# A minibinder against a Maritalea MarR family regulator

The starting design was an 81-residue helical minibinder that had no dependable predicted position on its target, a MarR family winged helix-turn-helix transcriptional regulator from Maritalea. All structures and binding effects described here were computed, not measured.

Target sequence: MVIPSEHTQKAWAALFRAHTLAHEAIEAELKKARLPNLSWYDVLWELEQTSECGLRAFELQPKLLLPQYGMSRLINRMEAQGLIAKHDCPEDGRGVALSITDQGRKMRRKMWAVYGPAMQKALGEKLSENEMAQLATMLKKLT

Starting binder sequence: GIEEERKRVREELERVYEEKKAQLEAAKSPEETVRILNEAEARLMELFEIAEELDDEDGVNLFERLMMRVQLAFVEAPVRQ

Computed backbone of the complex, before any changes:
Amino acid sequence: MVIPSEHTQKAWAALFRAHTLAHEAIEAELKKARLPNLSWYDVLWELEQTSECGLRAFELQPKLLLPQYGMSRLINRMEAQGLIAKHDCPEDGRGVALSITDQGRKMRRKMWAVYGPAMQKALGEKLSENEMAQLATMLKKLT
Amino acid sequence: GIEEERKRVREELERVYEEKKAQLEAAKSPEETVRILNEAEARLMELFEIAEELDDEDGVNLFERLMMRVQLAFVEAPVRQ
């Protein structure tokens, strides 16, 4: 039986807590601005990185940073607001693909104007630039 | 109407979470802590399904935030550490 060290247990709890609190603070700022939550940004960002045919939902889901309760509901709501579009991808023939619209790109940029400063306040202001660079490097080893 | 029902579900989400939070503060054993957290997850999931049926984006977002808090409590509980 393998028992994690005390440092491993403390690091796990600290990582989870830091994520939870930062996420809540960022979501609060988006809500104050009457903007969608981070799951919408996550989808828009990933689709914006995709150039031509877009991504199908099963290809998109593993790329998202946040867990997605009700992925189909999220996609349908974003489509209804004109932020993403569903279409057939003739090259693959494997069903409906998702792509970002111009309105979706505008929404992502609008959201970034709130999300970016919120991230800086929730995380960036709490460590020096050198400490943040070191943190990013260490976390990269865990992914 | 539907907006009143949406508000009622959101209020129930918060009430359940605060109830379980108080129970956790009073818990006397790791086994009781795990039981309370499992109950919190189950009750929040039930309310999430209603929020989805009501097409309440605010209700779903609230559920996600509260569930993340429940998962944090699992991580910080003595039986998981």

Each step applied substitutions to the incumbent, the best design so far, and was judged against it. Residues belong to the binder unless identified as the target's.

## Helices 2 and 3 and the adjoining loops

Step 1 made E52->K in helix 2 and D56->E in the following loop, where neither old residue had assignable contacts. The change seemed to hurt predicted binding. The variant also lacked a settled pose, so contacts could not explain the effect of reversing one charge and lengthening another acidic side chain.

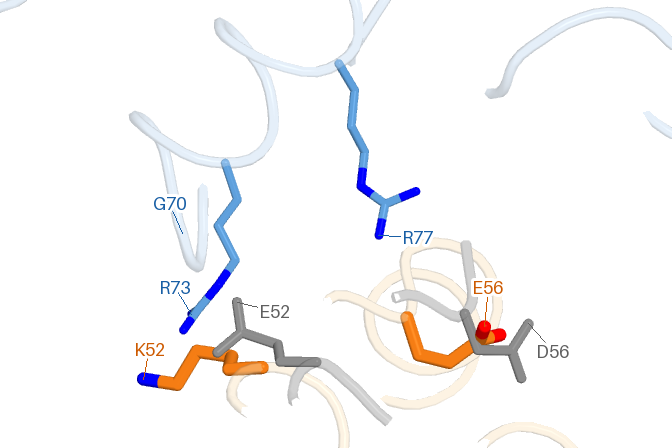
E52->K and D56->E near target G70, R73 and R77, with old side chains gray, new ones orange and target residues blue. Each close-up shows one of several predicted models, with close polar atoms joined by dashes; some don't hold up in repeat predictions, and the text doesn't count them.

Step 2 combined E52->N with F63->S in helix 3, removing an acid and an aromatic ring with no known partners. The model said the pair left binding about the same. Placement stayed uncertain, which said little about either position's value in a formed interface, and the pair was not kept.

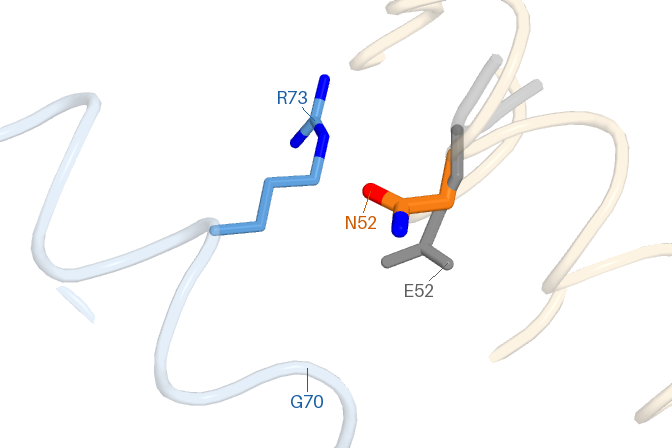
E52->N near target G70 and R73.

Step 3 replaced two polar residues of unknown contacts with hydrophobic ones, E57->F early in helix 3 and Q81->L at the C-terminus. As a result, predicted affinity was lost. No reliable pose emerged to show whether either new side chain could be buried.

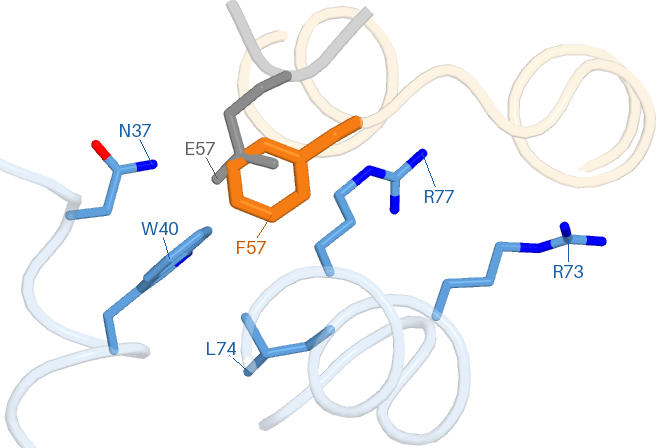
E57->F near target N37, W40, R73 and R77.

Step 4 made V60->Q and E76->W toward opposite ends of helix 3, again without established partners. The change appeared to hurt in the prediction. Neither the added amide nor the large indole ring could be placed against the target with any certainty.

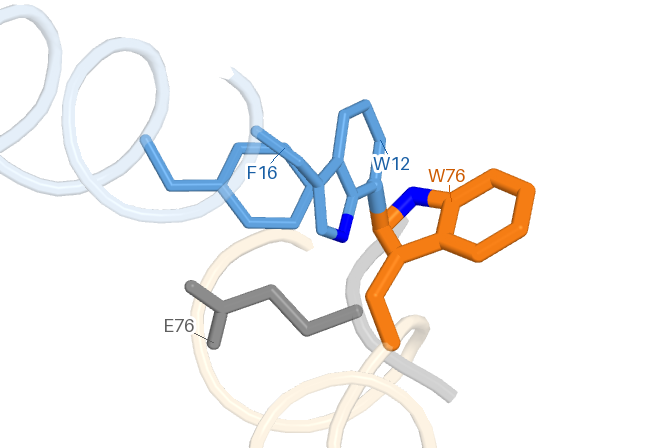
E76->W near target W12 and F16, with the old binder laid onto the new pose.

Step 5 paired F48->P in helix 2 with E76->A in helix 3, both at positions with undefined contacts. According to the model, this weakened binding, and the pose remained unresolved. Proline tends to disrupt a helix, a plausible cost that could not be separated from losing the ring or the acid.

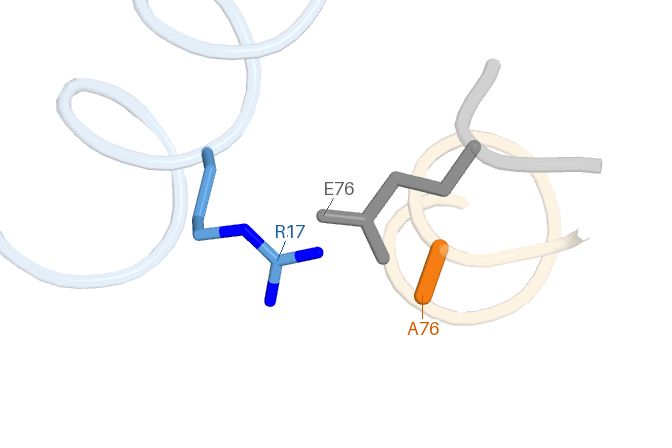
E76->A near target R17.

Step 6 made E64->L and L72->T, adding hydrophobic surface at one unplaced helix 3 position and trimming it at another. Computed affinity fell as a result. With no trustworthy docking arrangement, the cause remained open.

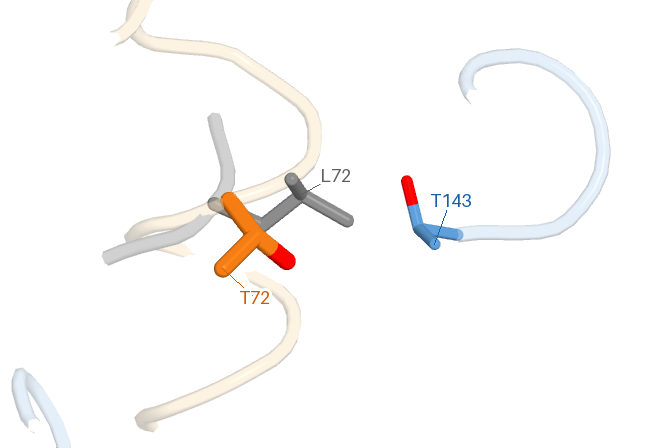
L72->T near target T143, with the old binder laid onto the new pose.

Step 7 exchanged two charged helix 3 residues, neither with a known partner, for aromatic ones through E57->Y and R69->H. The exchange seemed to harm modelled binding. There were still no dependable contacts to account for it.

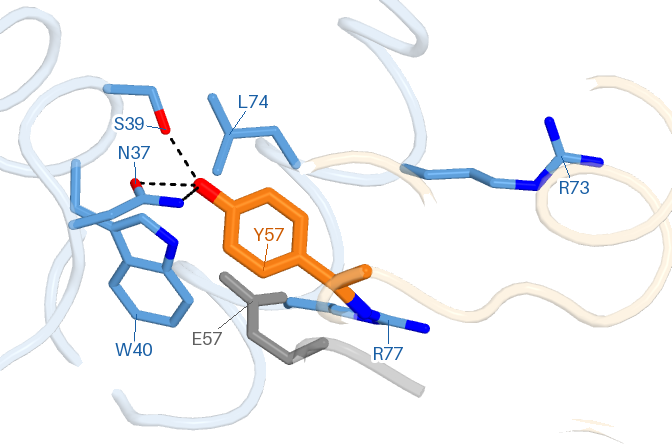
E57->Y near target N37, W40, R73 and R77.

Step 8 made three conservative substitutions where contacts were unknown: N38->Q in helix 2, and E57->Q and V60->I in helix 3. The model indicated weaker binding, without a clear pose to interpret. The starting design remained the incumbent.

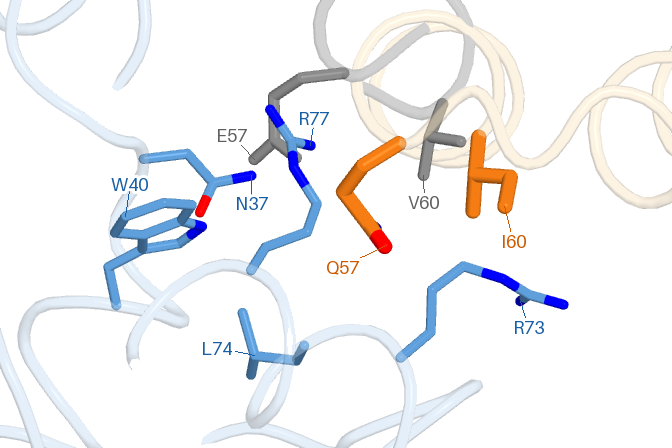
E57->Q and V60->I near target N37, W40 and R77.

## The middle of helices 2 and 3

Step 9 made E64->M and M68->F, one turn apart on helix 3, where the old residues had no assignable contacts. As a result, predicted affinity was gained, and the variant became the incumbent. The binder now had a defined pose, with M64 against target Y69 and F68 against target H19, H23 and P67. A flexible nonpolar chain and a phenyl ring probably suited this patch of ring-shaped side chains, although neither substitution was tested alone.

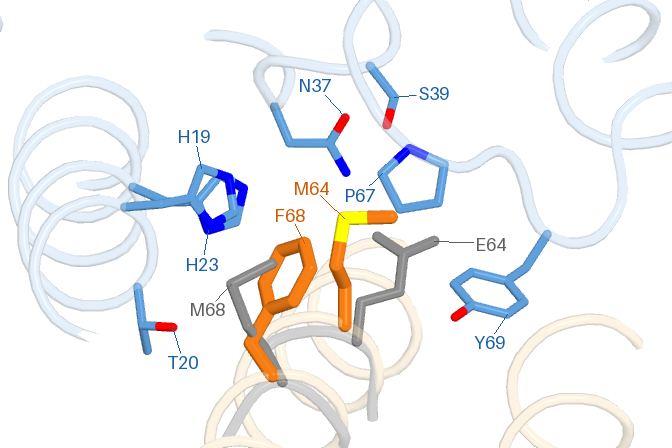
E64->M and M68->F near target H19, H23, P67 and Y69.

Step 10 made A42->K and F48->Y in helix 2. A42 had no consistent target contact, while F48 rested on target Y69 and G70. The change seemed to hurt predicted binding severely, and the defined pose was lost. The added hydroxyl may have fitted poorly at that contact, or the new positive charge may have been responsible.

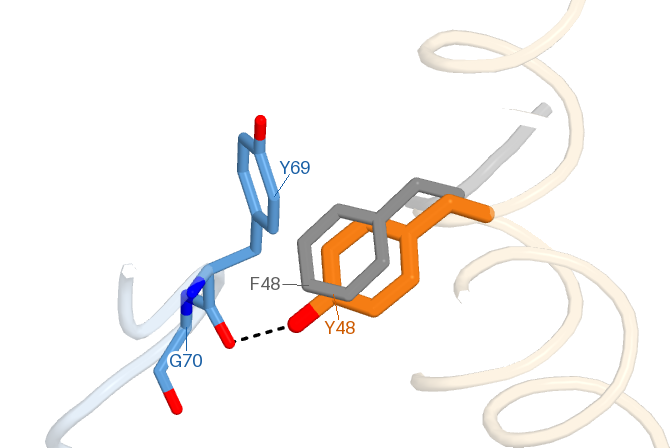
F48->Y beside target Y69 and G70.

Step 11 made E57->D, R69->E and Q71->L along helix 3. E57 had hydrogen-bonded to target W40 and formed a salt bridge with target R77, R69 had a salt bridge with target E24, and Q71 lay against target F16. The model said the set greatly weakened the interface, leaving no reliable placement. Putting an acid opposite target E24 probably turned attraction into repulsion, though the shorter aspartate or the leucine could also have contributed.

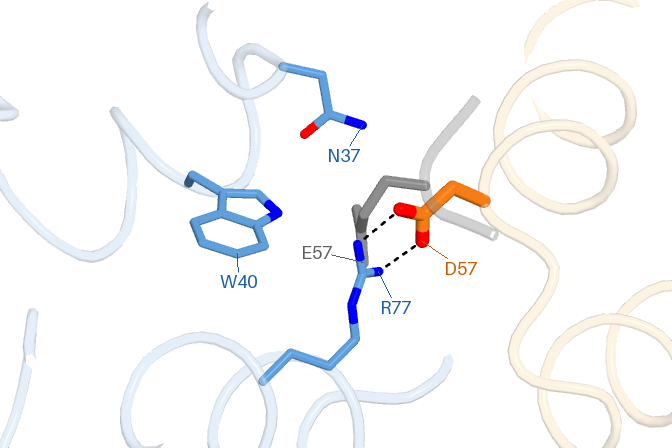
E57->D near target N37, W40 and R77.

## The edge near target N37 and R77, and outlying positions

Step 12 made T33->S in helix 2 and V60->I in helix 3. T33 had no lasting target contact, and V60 only grazed target R77. Predicted affinity rose as a result, and both substitutions were carried forward.

S33 likewise had no lasting contact, while I60 lightly touched target N37 as well as R77. Elsewhere, M67 came to rest on target Y69, and E57 lost its hydrogen bond to target W40. The larger isoleucine may have adjusted how helix 3 sat, but these small shifts did not clearly explain the gain. V60->I had also been part of the unfavorable step 8, with different companions and no settled pose.

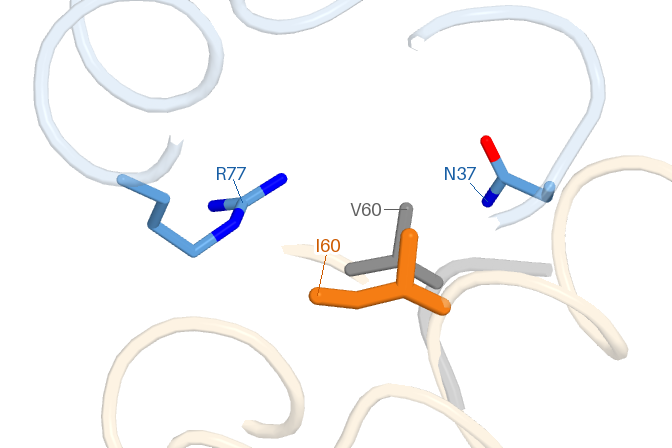
V60->I near target N37 and R77.

Step 13 made N38->Q, F48->H and E57->Q. N38 had no regular partner, F48 lay on target Y69 and G70, and E57 leaned on target W40 while forming a salt bridge with target R77. The combination appeared to hurt badly in the model, and the pose became uncertain. Giving up a phenyl contact and a charge pair together might have been costly, but the three substitutions could not be judged separately.

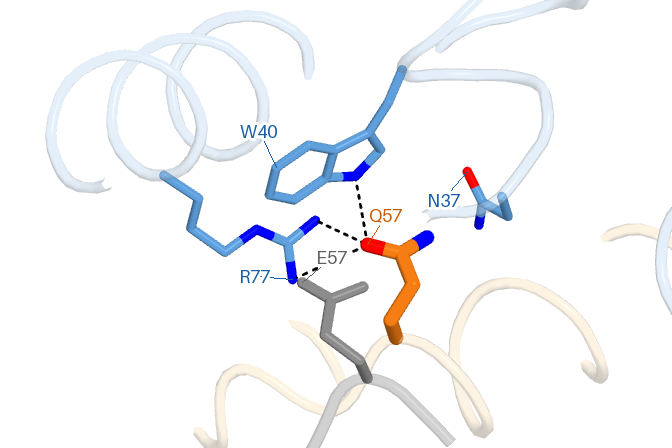
E57->Q near target N37, W40 and R77.

Step 14 made F48->H and E57->Q on the same incumbent, this time with P78->M near the end of helix 3. F48 and E57 had the contacts just described, and P78 had no persistent one. The model said this set strengthened the interface, and it became the incumbent.

H48 still lay against target Y69, Q57 brushed target N37, W40 and R77, and M78 just reached target Q9. Elsewhere, E49 gained a salt bridge with target R73, N61 a hydrogen bond to target N37, and V79 a contact with target Q9. Replacing proline may have let the helix end sit more regularly. H48 and Q57 were evidently tolerable here, so the contrast with step 13 pointed to a benefit from P78->M, a penalty from N38->Q, or both.

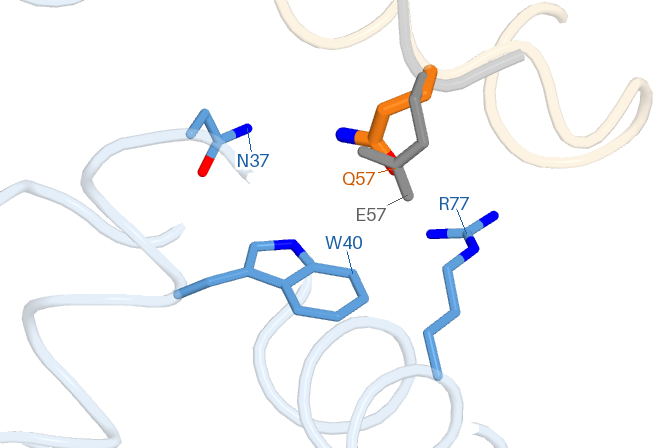
E57->Q beside target N37, W40 and R77.

## The target helix around F16 and the patch around target R73

Step 15 made Q71->W and L72->Q in helix 3. Both old residues had pressed against target F16, and L72 also met target R17 and T20. As a result, much of the predicted affinity was lost, along with the defined pose. Tryptophan may have been too bulky beside target F16, and glutamine was probably a poor replacement for leucine's nonpolar surface. Either could have sufficed.

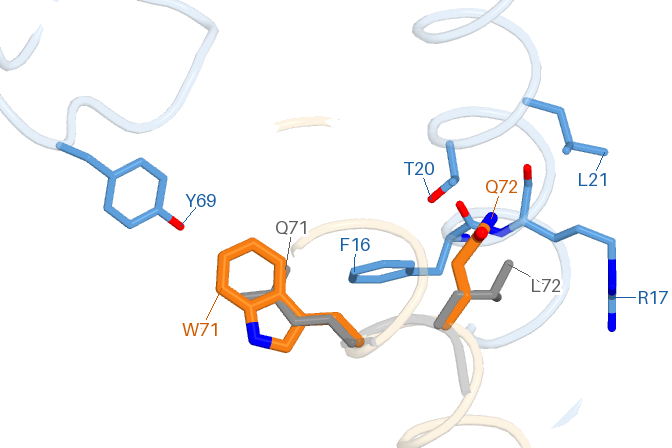
Q71->W and L72->Q near target F16, R17 and T20, with the variant laid onto the earlier design's pose.

Step 16 made E49->N in helix 2, with D58->N and F68->Y in helix 3. E49 had formed a salt bridge with target R73, D58 had skimmed target K31, and F68 sat against target H19, H23 and P67. The change seemed to hurt predicted binding greatly, although the binder kept a defined pose.

N49 only grazed target R73, N58 still skimmed target K31, and Y68 kept the same neighbors. H48 even gained a hydrogen bond to the backbone of target Y69. Removing two acids near positive target residues was a plausible cause, but the tyrosine hydroxyl might also have been costly to bury.

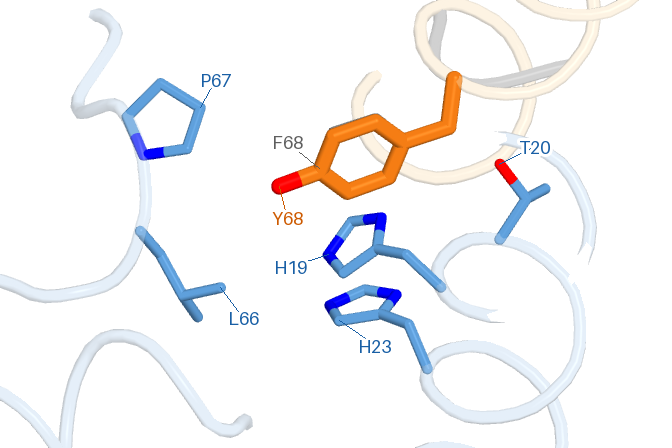
F68->Y among target H19, T20, H23, L66 and P67.

Step 17 made E52->K, L72->F and V75->L. E52 had rested on target R73 and held target R77 through a salt bridge and a backbone hydrogen bond. L72 had contacted target F16, R17 and T20, and V75 target W12, A13 and F16. The model predicted a much weaker interface and no longer placed the binder reliably. Lysine was probably repelled by the two arginines, consistent with step 1, and the larger hydrophobic residues may have crowded the surface around target F16.

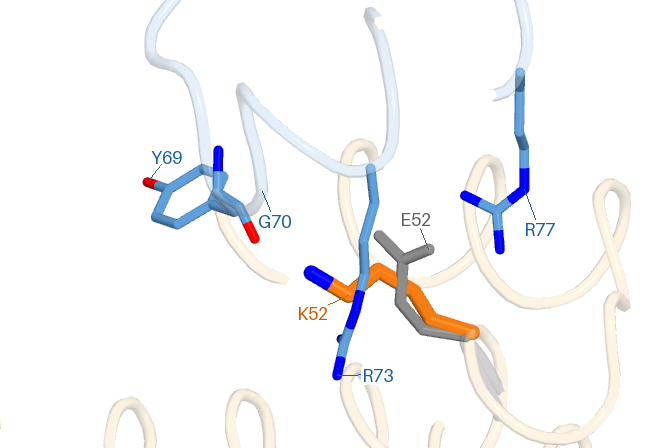
E52->K near target Y69, G70, R73 and R77, with the variant laid onto the earlier design's pose.

## The whole interface

The best design came from step 14 and carried T33->S, F48->H, E57->Q, V60->I, E64->M, M68->F and P78->M. It was predicted to bind far better than the start, with a confidently modelled interface.

Final binder sequence: GIEEERKRVREELERVYEEKKAQLEAAKSPEESVRILNEAEARLMELHEIAEELDDQDGINLFMRLMFRVQLAFVEAMVRQ

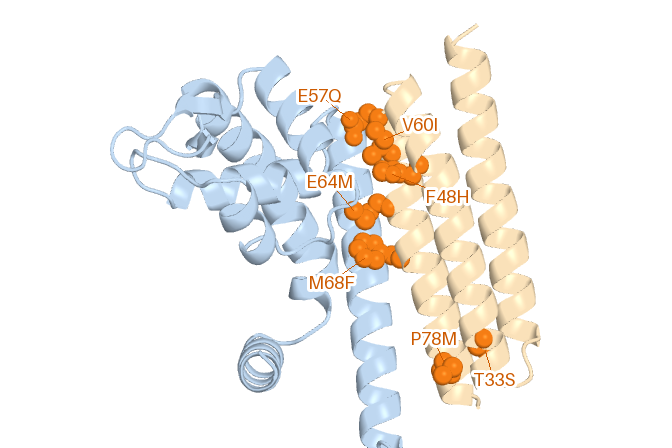
The final complex, with the target pale blue, the binder pale orange and side chains that differ from the start as orange spheres.

The predictions favored a largely nonpolar stripe along helix 3. M64 and F68 covered the patch formed by target H19, H23, P67 and Y69, while M45, H48 and F63 also gathered around target Y69. Farther along, the moderately sized aliphatic L72 and V75 joined Q71 around target F16, and V79 met target Q9 from a proline-free helix end.

Around that stripe, the predictions favored complementary polar groups: acidic E49, E52 and D55 facing target R73 and R77, E76 facing target R17, basic R69 facing target E24, and N61 hydrogen-bonding to target N37. The acid at position 57 was dispensable in the final context.

They disfavored sets that reversed the charge at 52 or 69, neutralized 49 and 58, put tyrosine at 48 or 68 or proline at 48, made 72 polar, or added bulk at 71, 72 and 75. Every step changed several residues, so these cautions apply more firmly to the combinations than to any single substitution.